# Mutational analysis of a nanobody designed against MarR

The target was the bacterial regulatory protein MarR.

Target sequence: MNQRYSIEKNTGFIIYRTALALRAALQRALKEQEFDITPEQYGILHLLREEEGLSQKQIGNILFKDKPNISRMLDALEKKSLIRRQAADRRRYSIFLTEEGKKLAEEILPLRLQLEAKAFNGISAGEKEMLESIANKIYGNIS

Starting nanobody sequence: QVQLVESGGGLVQPGRSLRLSCAASGYISSNSIMAWYRQAPGKQRELVASITNQGYTYYADSVKGRFTISRDNGKNTVYLQMNSLKPEDTAVYYCNVRARNYWGQGTQVTVSS

Here is the predicted structure of the unmutated complex.
């Protein structure tokens, strides 16, 4: 029996490579439209559009990013006037979109929907729901 | 160099319809998002509707169900069908091509009895 390991048949690698490909496709689409924002920064704007007033820690937990990474991303967005920080107490800030941040998130939305439709072409709603359930179980087992 | 020419604006009574068009002269990327913005007196410019080259759209909540954006990729033209117009829709409407961020000079829409 052949005991050869193939990384291309490894389920974890397939998931990882798929995530990288999705990110790269979004990055290319953003650059083509000359949006000056990374996929991760757009993820923050999208999250804040759904729920304003989140803390830096909450954003980091949702996006699975450590504190220094989220801090740098928020600093970059604030420099572009896309978010603002409002003191919640002496040590913490609540994060809000500016009007410019809201407009940018709205401008990008149809592009993201188009890319998602392309990525899931030929995949049924039921298959997508099953993939989501499986991915959430994997995430729960290792986080 | 790209120039955007809007047309179709005017004065109409509430409840009536207008159709705006915007033709791009010169080269634009076939992948570029095209959009309509508007600016009412004393207000900030706001996104009304946008459309990708593949027909995926966004609509502001204030116009959903009343306005329809469409495009003709062969003519590099975007349209805004505005139905059930309200006085609150009164504004200068601007065409936008997102890549390279080209803007038209705007067309006035006035909704008044």
């Amino acid at each position: 029996m052949n005991q050869r390991y193939s990384i291309e048949k490894n389920t974890g690698f397939i998931i990882y490579r798929t995530a990288l490909a999705l990110r790269a496709a979004l990055q290319r689409a953003l650059k083509e439209q000359e949006f000056d924002i990374t996929p991760e920064q757009y993820g923050i704007l999208h999250l804040l559009r759904e729920e304003e007033g989140l803390s830096q820690k909450q954003i980091g937990n949702i996006l699975f990013k450590d504190k220094p990474n989220i801090s740098r991303m928020l600093d970059a967005l604030e420099k572009k006037s896309l978010i603002r920080r409002q003191a919640a107490d002496r040590r913490r800030y609540s994060i809000f979109l500016t009007e410019e941040g809201k407009k940018l998130a709205e401008e990008i939305l149809p592009l993201r929907l188009q890319l998602e439709a392309k990525a899931f072409n030929g995949i049924s709603a039921g298959e997508k729901e099953m993939l989501e359930s499986i991915a959430n179980k994997i995430y729960g087992n290792i986080s | 160099q790209v120039q955007l020419v809007e047309s179709g604006g005017g004065l109409v009574q509430p409840g009536r319809s207008l159709r705006l068009s915007c033709a791009a002269s010169g080269y634009i990327s076939s992948n570029s998002i095209m959009a309509w913005y508007r600016q009412a007196p004393g207000k900030q410019r706001e996104l009304v509707a946008s459309i990708t080259n593949q027909g995926y759209t966004y609509y502001a909540d204030s116009v959903k169900g009343r306005f329809t954006i469409s495009r003709d990729n062969g003519k590099n033209t975007v349209y805004l069908q505005m139905n059930s117009l309200k006085p609150e829709d009164t504004a200068v409407y601007y065409c936008n091509v997102r890549a390279r961020n080209y803007w038209g000079q705007g067309t006035q829409v006035t909704v008044s009895s």

All structures and effects on binding reported here came from calculation, and none was measured experimentally.

## Step 1: Thr52Lys, Tyr56His and Tyr58Asp

These three CDR2 mutations (numbered sequentially along the chain) greatly reduced predicted binding. In the starting design, Thr52 and Tyr58 hydrogen-bonded to target Gln114 and Glu106, respectively, and both rested on Pro110, while binder Tyr56 covered target Leu113, Gln114 and Ala117. The variant could not be placed reliably. Lost aromatic surface or an aspartate near Glu106 may have contributed, but the effects were not separated.

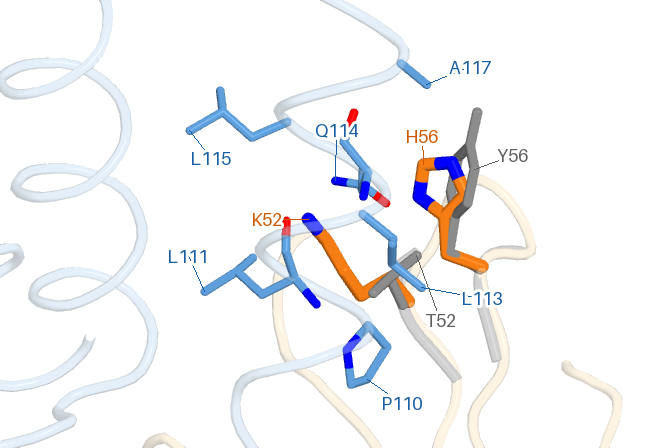
Thr52Lys and Tyr56His overlaid on the earlier pose, with old side chains gray, new ones orange and target residues, including Pro110, Leu113 and Gln114, blue. Each close-up shows one of several predicted models, with close polar atoms joined by dashes; the description keeps to bonds found in a majority of the models.

## Step 2: Ile33Val

The calculation strongly disfavored Ile33Val in CDR1. Binder Ile33 had lain against target Gln33 and made a backbone hydrogen bond to it, whereas the valine variant had no well-defined binding mode. Valine is only one carbon smaller, suggesting that this position depended on side-chain reach.

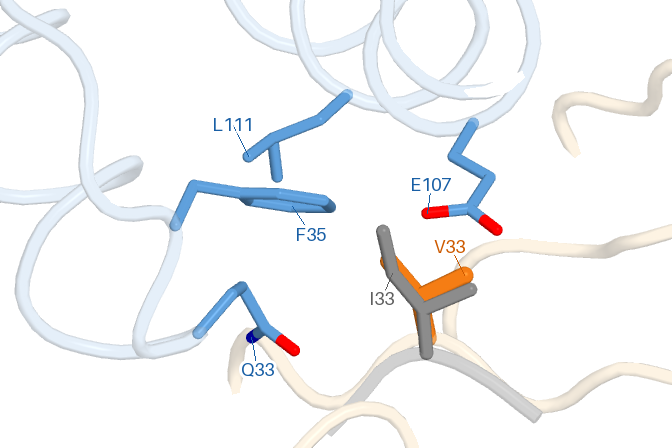
Ile33Val beside target Gln33, Phe35 and Leu111.

## Step 3: Ile33Val and Ser50Gly

With Ile33Val and Ser50Gly combined, predicted binding was again sharply reduced. Ser50 in CDR2 had only grazed target Pro110, and removing its side chain did not compensate for the valine. The model gave no dependable arrangement of the complex.

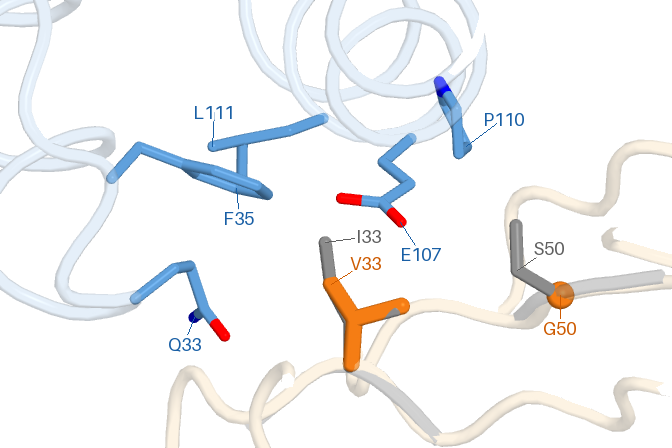
Ile33Val and Ser50Gly overlaid on the earlier pose, near target Gln33, Phe35 and Pro110.

## Step 4: Ala99Gly

Ala99Gly in CDR3 reduced predicted binding. The alanine had made only marginal contact with target Glu32 and Gln33, yet the variant's placement became uncertain. Those contacts explained little, although glycine may have made the loop too flexible.

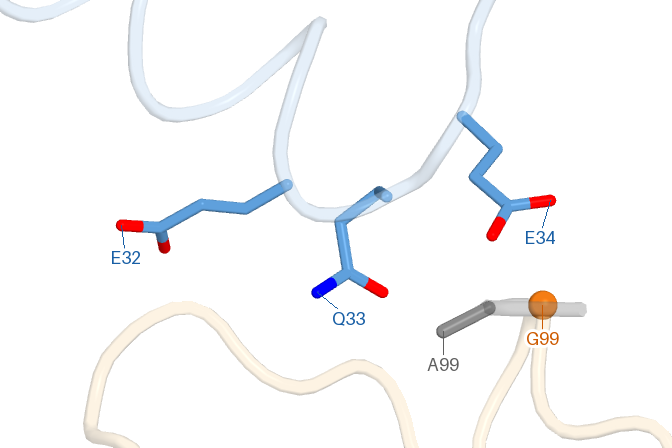
Ala99Gly near target Glu32, Gln33 and Glu34.

## Step 5: Ser50Asp, Tyr56His and Tyr58Thr

The combination of Ser50Asp, Tyr56His and Tyr58Thr was heavily disfavored by the calculation, leaving the starting design as the incumbent. No reliable pose emerged. As in step 1, both tyrosines lying along the target helix were replaced, and an acid was introduced near target glutamates. Either could have been costly.

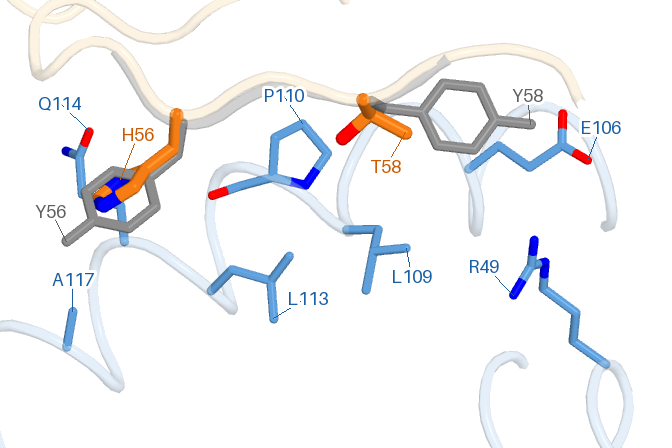
Tyr58Thr and Tyr56His overlaid on the earlier pose, with target Glu106, Pro110, Leu113 and Gln114.

## Step 6: Ser50Asn

Predicted binding improved with Ser50Asn, and this variant became the incumbent. Where serine had scarcely reached target Pro110, asparagine packed against it and hydrogen-bonded to the backbone of target Glu107. The longer, neutral amide apparently spanned a gap without bringing negative charge to an acidic surface.

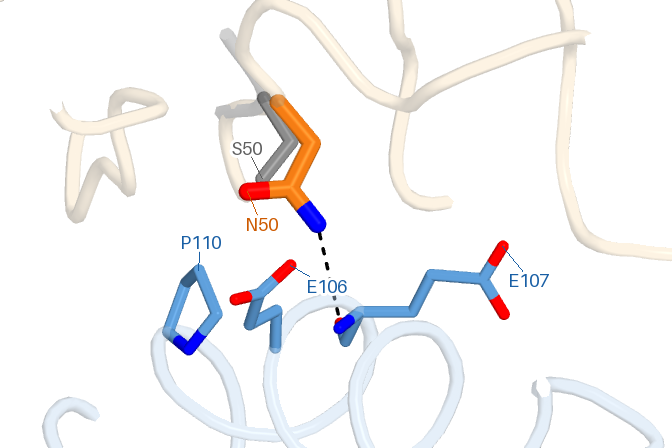
Ser50Asn with target Glu106, Glu107 and Pro110.

## Step 7: Ile33Met and Tyr56Phe

The calculation favored Ile33Met with Tyr56Phe, and both were carried forward. Met33 kept the incumbent's contacts with target Gln33 and Phe35 and extended to Pro110 and Leu111. Phe56 covered the same target residues as tyrosine had (Pro110, Leu113, Gln114 and Ala117), so that packing did not require the hydroxyl. Methionine's added nonpolar contact was a plausible source of the gain, although neither mutation was tested alone.

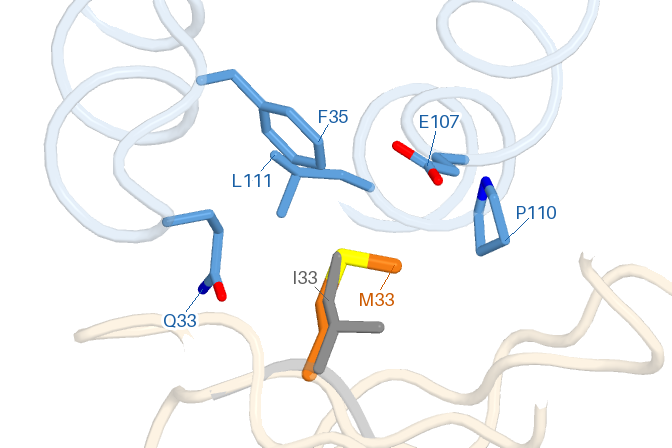
Ile33Met among target Gln33, Phe35, Pro110 and Leu111.

## Step 8: Ser32Asp

Ser32Asp in CDR1 reduced predicted binding and was not retained. Both residues merely brushed target Gln33. Elsewhere, binder Arg98 gained a salt bridge with target Glu107 but lost its hydrogen bond to the Glu34 backbone, and binder Ala99 settled against target Gln33. These mixed changes offered no clear explanation.

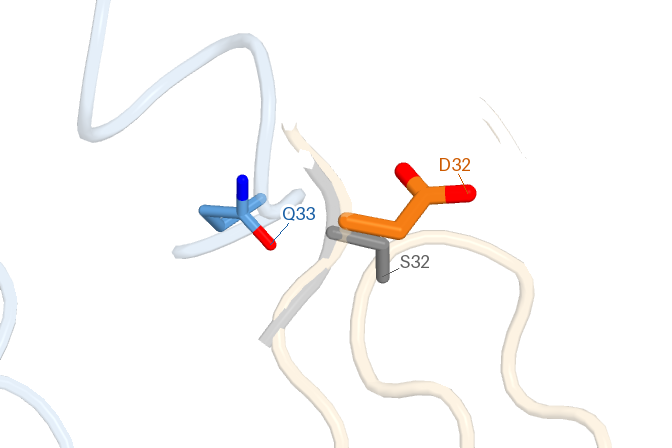
Ser32Asp next to target Gln33.

## Step 9: Asn53Ser, Arg98Lys and Asn101Lys

Together, Asn53Ser, Arg98Lys and Asn101Lys improved predicted binding and gave a new incumbent. Ser53 lost asparagine's hydrogen bond to target Gln114. In CDR3, Arg98 had bonded to the backbone of target Gln33 and Glu34 and leaned on Gln33 and Phe35; Lys98 instead bonded to the Glu32 backbone and formed a salt bridge with Glu34. Binder position 101, previously without steady contact, also paired with Glu34.

In addition, binder Arg100 gained salt bridges to target Glu100 and Glu107, and binder Ala99 met target Phe35. Better charge pairing across CDR3 probably helped, but no single mutation could be credited.

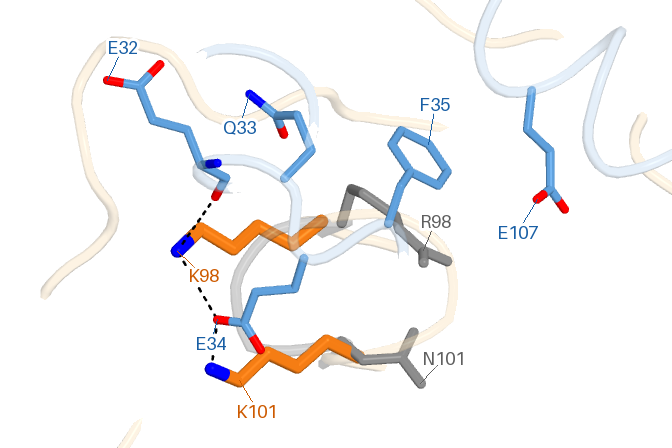
Arg98Lys and Asn101Lys with target Glu32, Glu34, Phe35 and Glu107.

## Step 10: Gln54Glu

Predicted binding was essentially unchanged by Gln54Glu, so the incumbent stood. Either CDR2 residue packed against target Gln114 and made a backbone hydrogen bond to it, interactions that would not be expected to depend on an amide or acid at the side-chain tip.

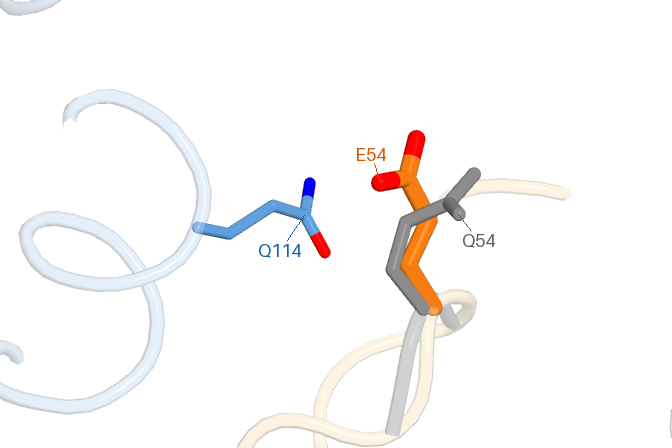
Gln54Glu beside target Gln114.

## Step 11: Phe56Tyr and Tyr58Arg

Phe56Tyr with Tyr58Arg was disfavored by the calculation. Position 56 kept its contacts. Arg58 still lay against target Glu106 and Pro110, exchanging tyrosine's hydrogen bond to Glu106 for a salt bridge, while binder framework Leu47 lost contact with Glu106. The charge pair may have been a poor substitute for an aromatic ring, though a cost from the restored hydroxyl at position 56 could not be excluded.

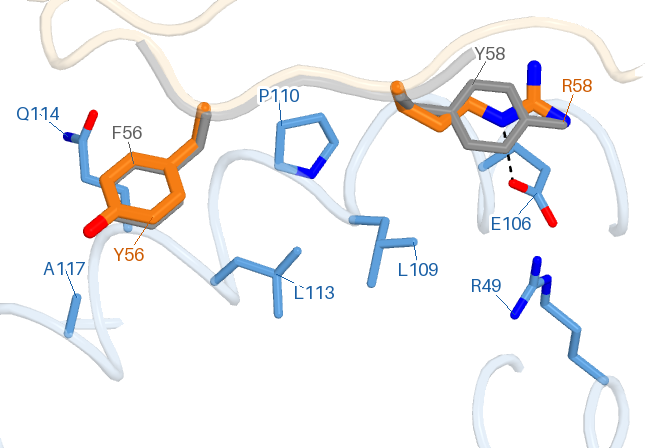
Phe56Tyr and Tyr58Arg along target Glu106, Pro110, Leu113 and Ala117.

## Step 12: Ser53Arg

A large reduction in predicted binding followed Ser53Arg. Like serine, arginine made only glancing contact with target Gln114, and binder Met33 lost its packing against target Phe35. The bulky side chain may have shifted the fit, although the contacts did not fully account for so large an effect.

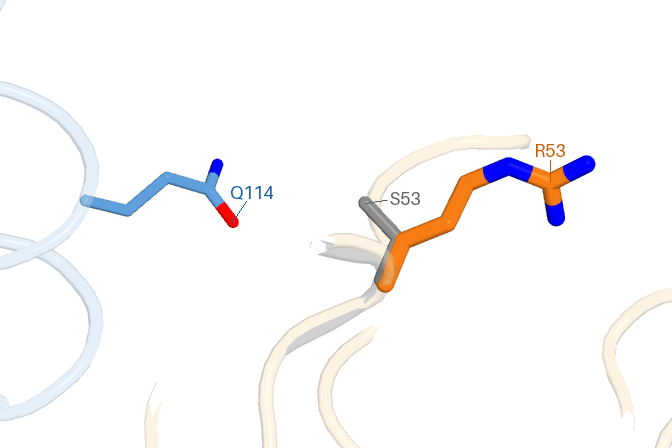
Ser53Arg near target Gln114.

## Step 13: Asn31Lys

Asn31Lys in CDR1 left predicted binding about the same and was not adopted. The backbone hydrogen bond to target Gln33 persisted, lysine lay against target Glu32, and binder Ser29 gained a hydrogen bond to that glutamate. The additional contacts brought no evident benefit.

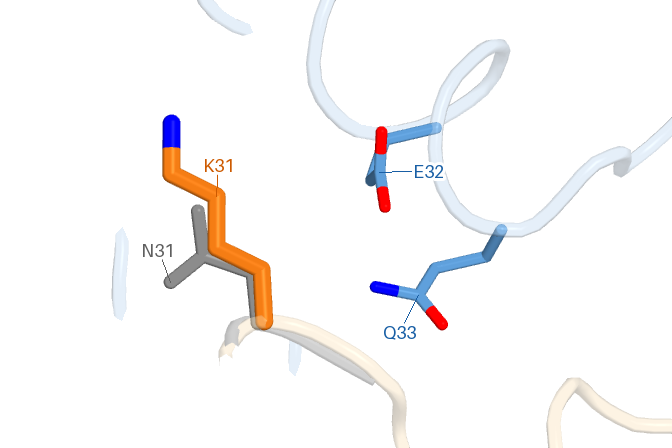
Asn31Lys with target Glu32 and Gln33.

## Step 14: Asn31Arg

The calculation was similarly indifferent to Asn31Arg, and the incumbent remained. Arginine preserved the backbone bond to target Gln33 and added packing and a salt bridge with target Glu32. The cost of removing water from the charges and ordering a long side chain may have offset their attraction.

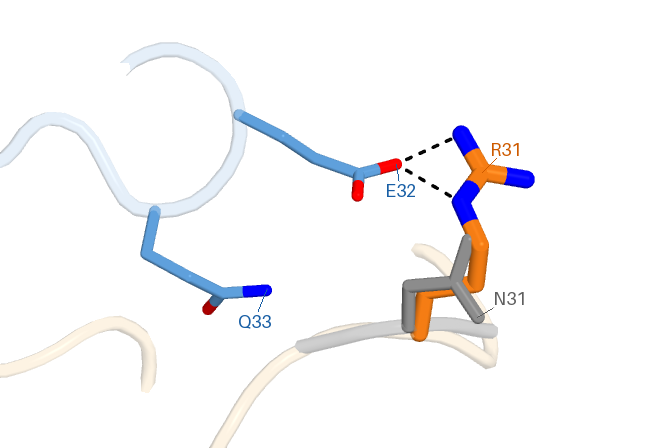
Asn31Arg with target Glu32 and Gln33.

## Step 15: Met33Leu and Lys98Arg

Predicted binding was reduced by Met33Leu with Lys98Arg. Leucine held on to target Gln33 and Phe35 but no longer reached Pro110 or Leu111. Arg98 kept the salt bridge with target Glu34 and rested on Gln33, but lacked lysine's bond to the Glu32 backbone. The result was consistent with a preference for a long, unbranched residue at binder position 33, though either mutation could have been responsible.

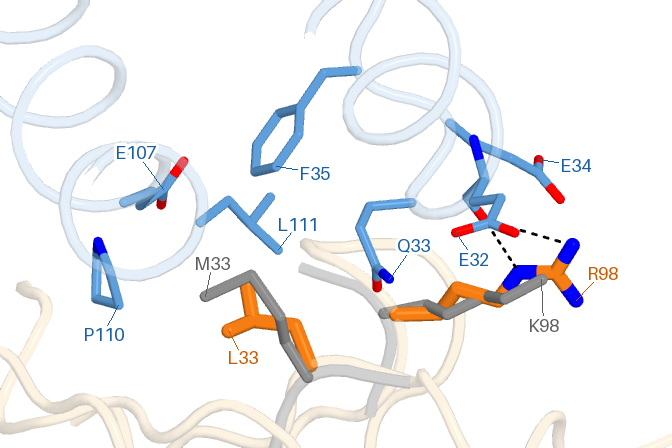
Met33Leu and Lys98Arg among target Glu32, Glu34, Phe35, Pro110 and Leu111.

## Step 16: Thr57Leu, Tyr58Asn and Ala99Leu

The calculation disfavored the set of Thr57Leu, Tyr58Asn and Ala99Leu. Position 57 stayed at the margin of the interface. Asn58 bonded to the backbone of target Glu106 and contacted Leu109 and Pro110, but lacked tyrosine's packing against Glu106. Leu99 touched target Glu107 as well as Phe35, while binder Met33 lost Phe35 and Lys98 lost its bond to target Glu32. Removal of the ring and crowding around Phe35 were both possible causes.

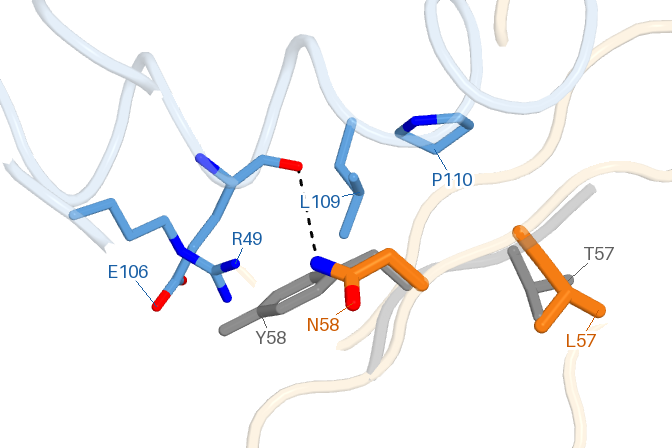
Tyr58Asn and Thr57Leu near target Glu106, Leu109 and Pro110.

## Step 17: Asn31Thr, Ser32Asp and Ser53Asp

Introducing Asn31Thr, Ser32Asp and Ser53Asp improved predicted binding, and all three entered the incumbent. Thr31 maintained the backbone bond to target Gln33, which Asp32 still only skimmed. Asp53 formed a hydrogen bond to target Gln114 that serine had not made. A carboxylate suits a glutamine's amide donor, making this a plausible but unisolated cause. Ser32Asp had been disfavored alone in step 8, so its effect was either outweighed or dependent on context.

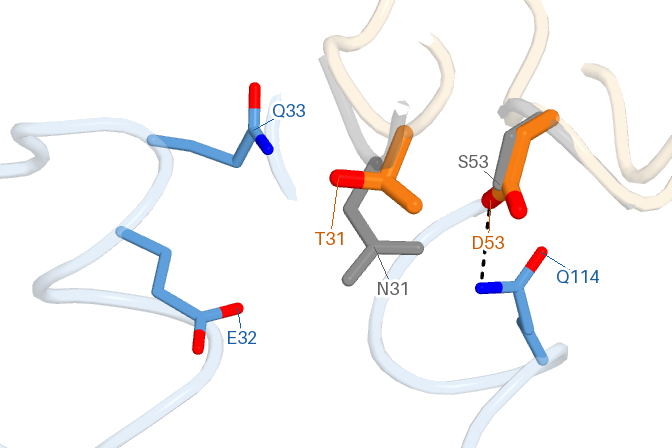
Asn31Thr and Ser53Asp with target Glu32, Gln33 and Gln114.

## Step 18: Asp53Val

Asp53Val reduced predicted binding, and aspartate was kept. The nonpolar side chain could not hydrogen-bond to target Gln114 and made little contact with it. As with arginine at this position, binder Met33 also lost target Phe35, suggesting that residue 53 influenced the fit beyond its own contacts.

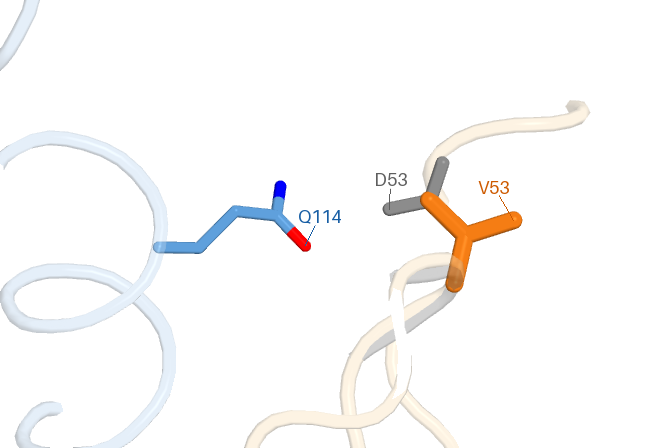
Asp53Val beside target Gln114.

## The combined mutations and the target's preferences

The best design arose in step 17 and carried Asn31Thr, Ser32Asp, Ile33Met, Ser50Asn, Asn53Asp, Tyr56Phe, Arg98Lys and Asn101Lys. Its predicted binding was greatly improved over the start, and its interface was modelled with confidence.

Final nanobody sequence: QVQLVESGGGLVQPGRSLRLSCAASGYISSTDMMAWYRQAPGKQRELVANITDQGFTYYADSVKGRFTISRDNGKNTVYLQMNSLKPEDTAVYYCNVKARKYWGQGTQVTVSS

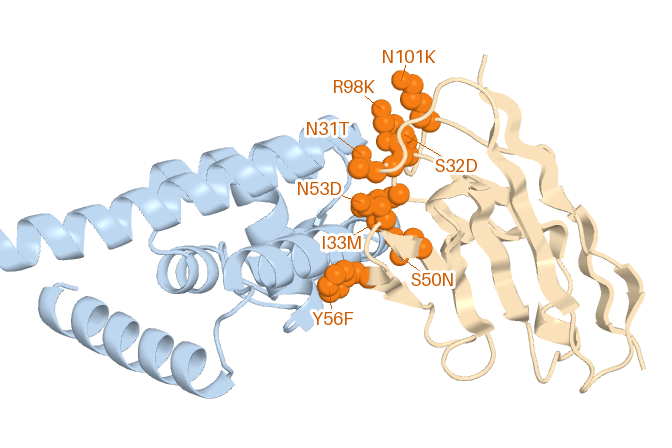
The final complex, with the target pale blue, the binder pale orange and side chains that differ from the start as orange spheres.

Along the target helix from Glu106 to Ala117, the predictions favored nonpolar packing bordered by hydrogen bonds. The binder supplied aromatic rings at positions 56 and 58 and a long methionine at 33, which reached from target Phe35 to Pro110 and Leu111. Binder Asn50 and framework Tyr37 and Leu47 engaged target Glu107, while Thr52, a compact polar residue at 53 and a backbone bond at 54 held target Gln114. In CDR3, the favored design presented Lys98 and Lys101 to target Glu34 and Arg100 to target Glu100 and Glu107, with a small alanine at 99.

The predictions argued against valine at binder position 33, glycine at 99, and arginine or valine at 53. Every variant lacking Tyr58 was also disfavored, although each carried other mutations. Adding charge at 31 or 54 brought no predicted gain, even where a new salt bridge formed.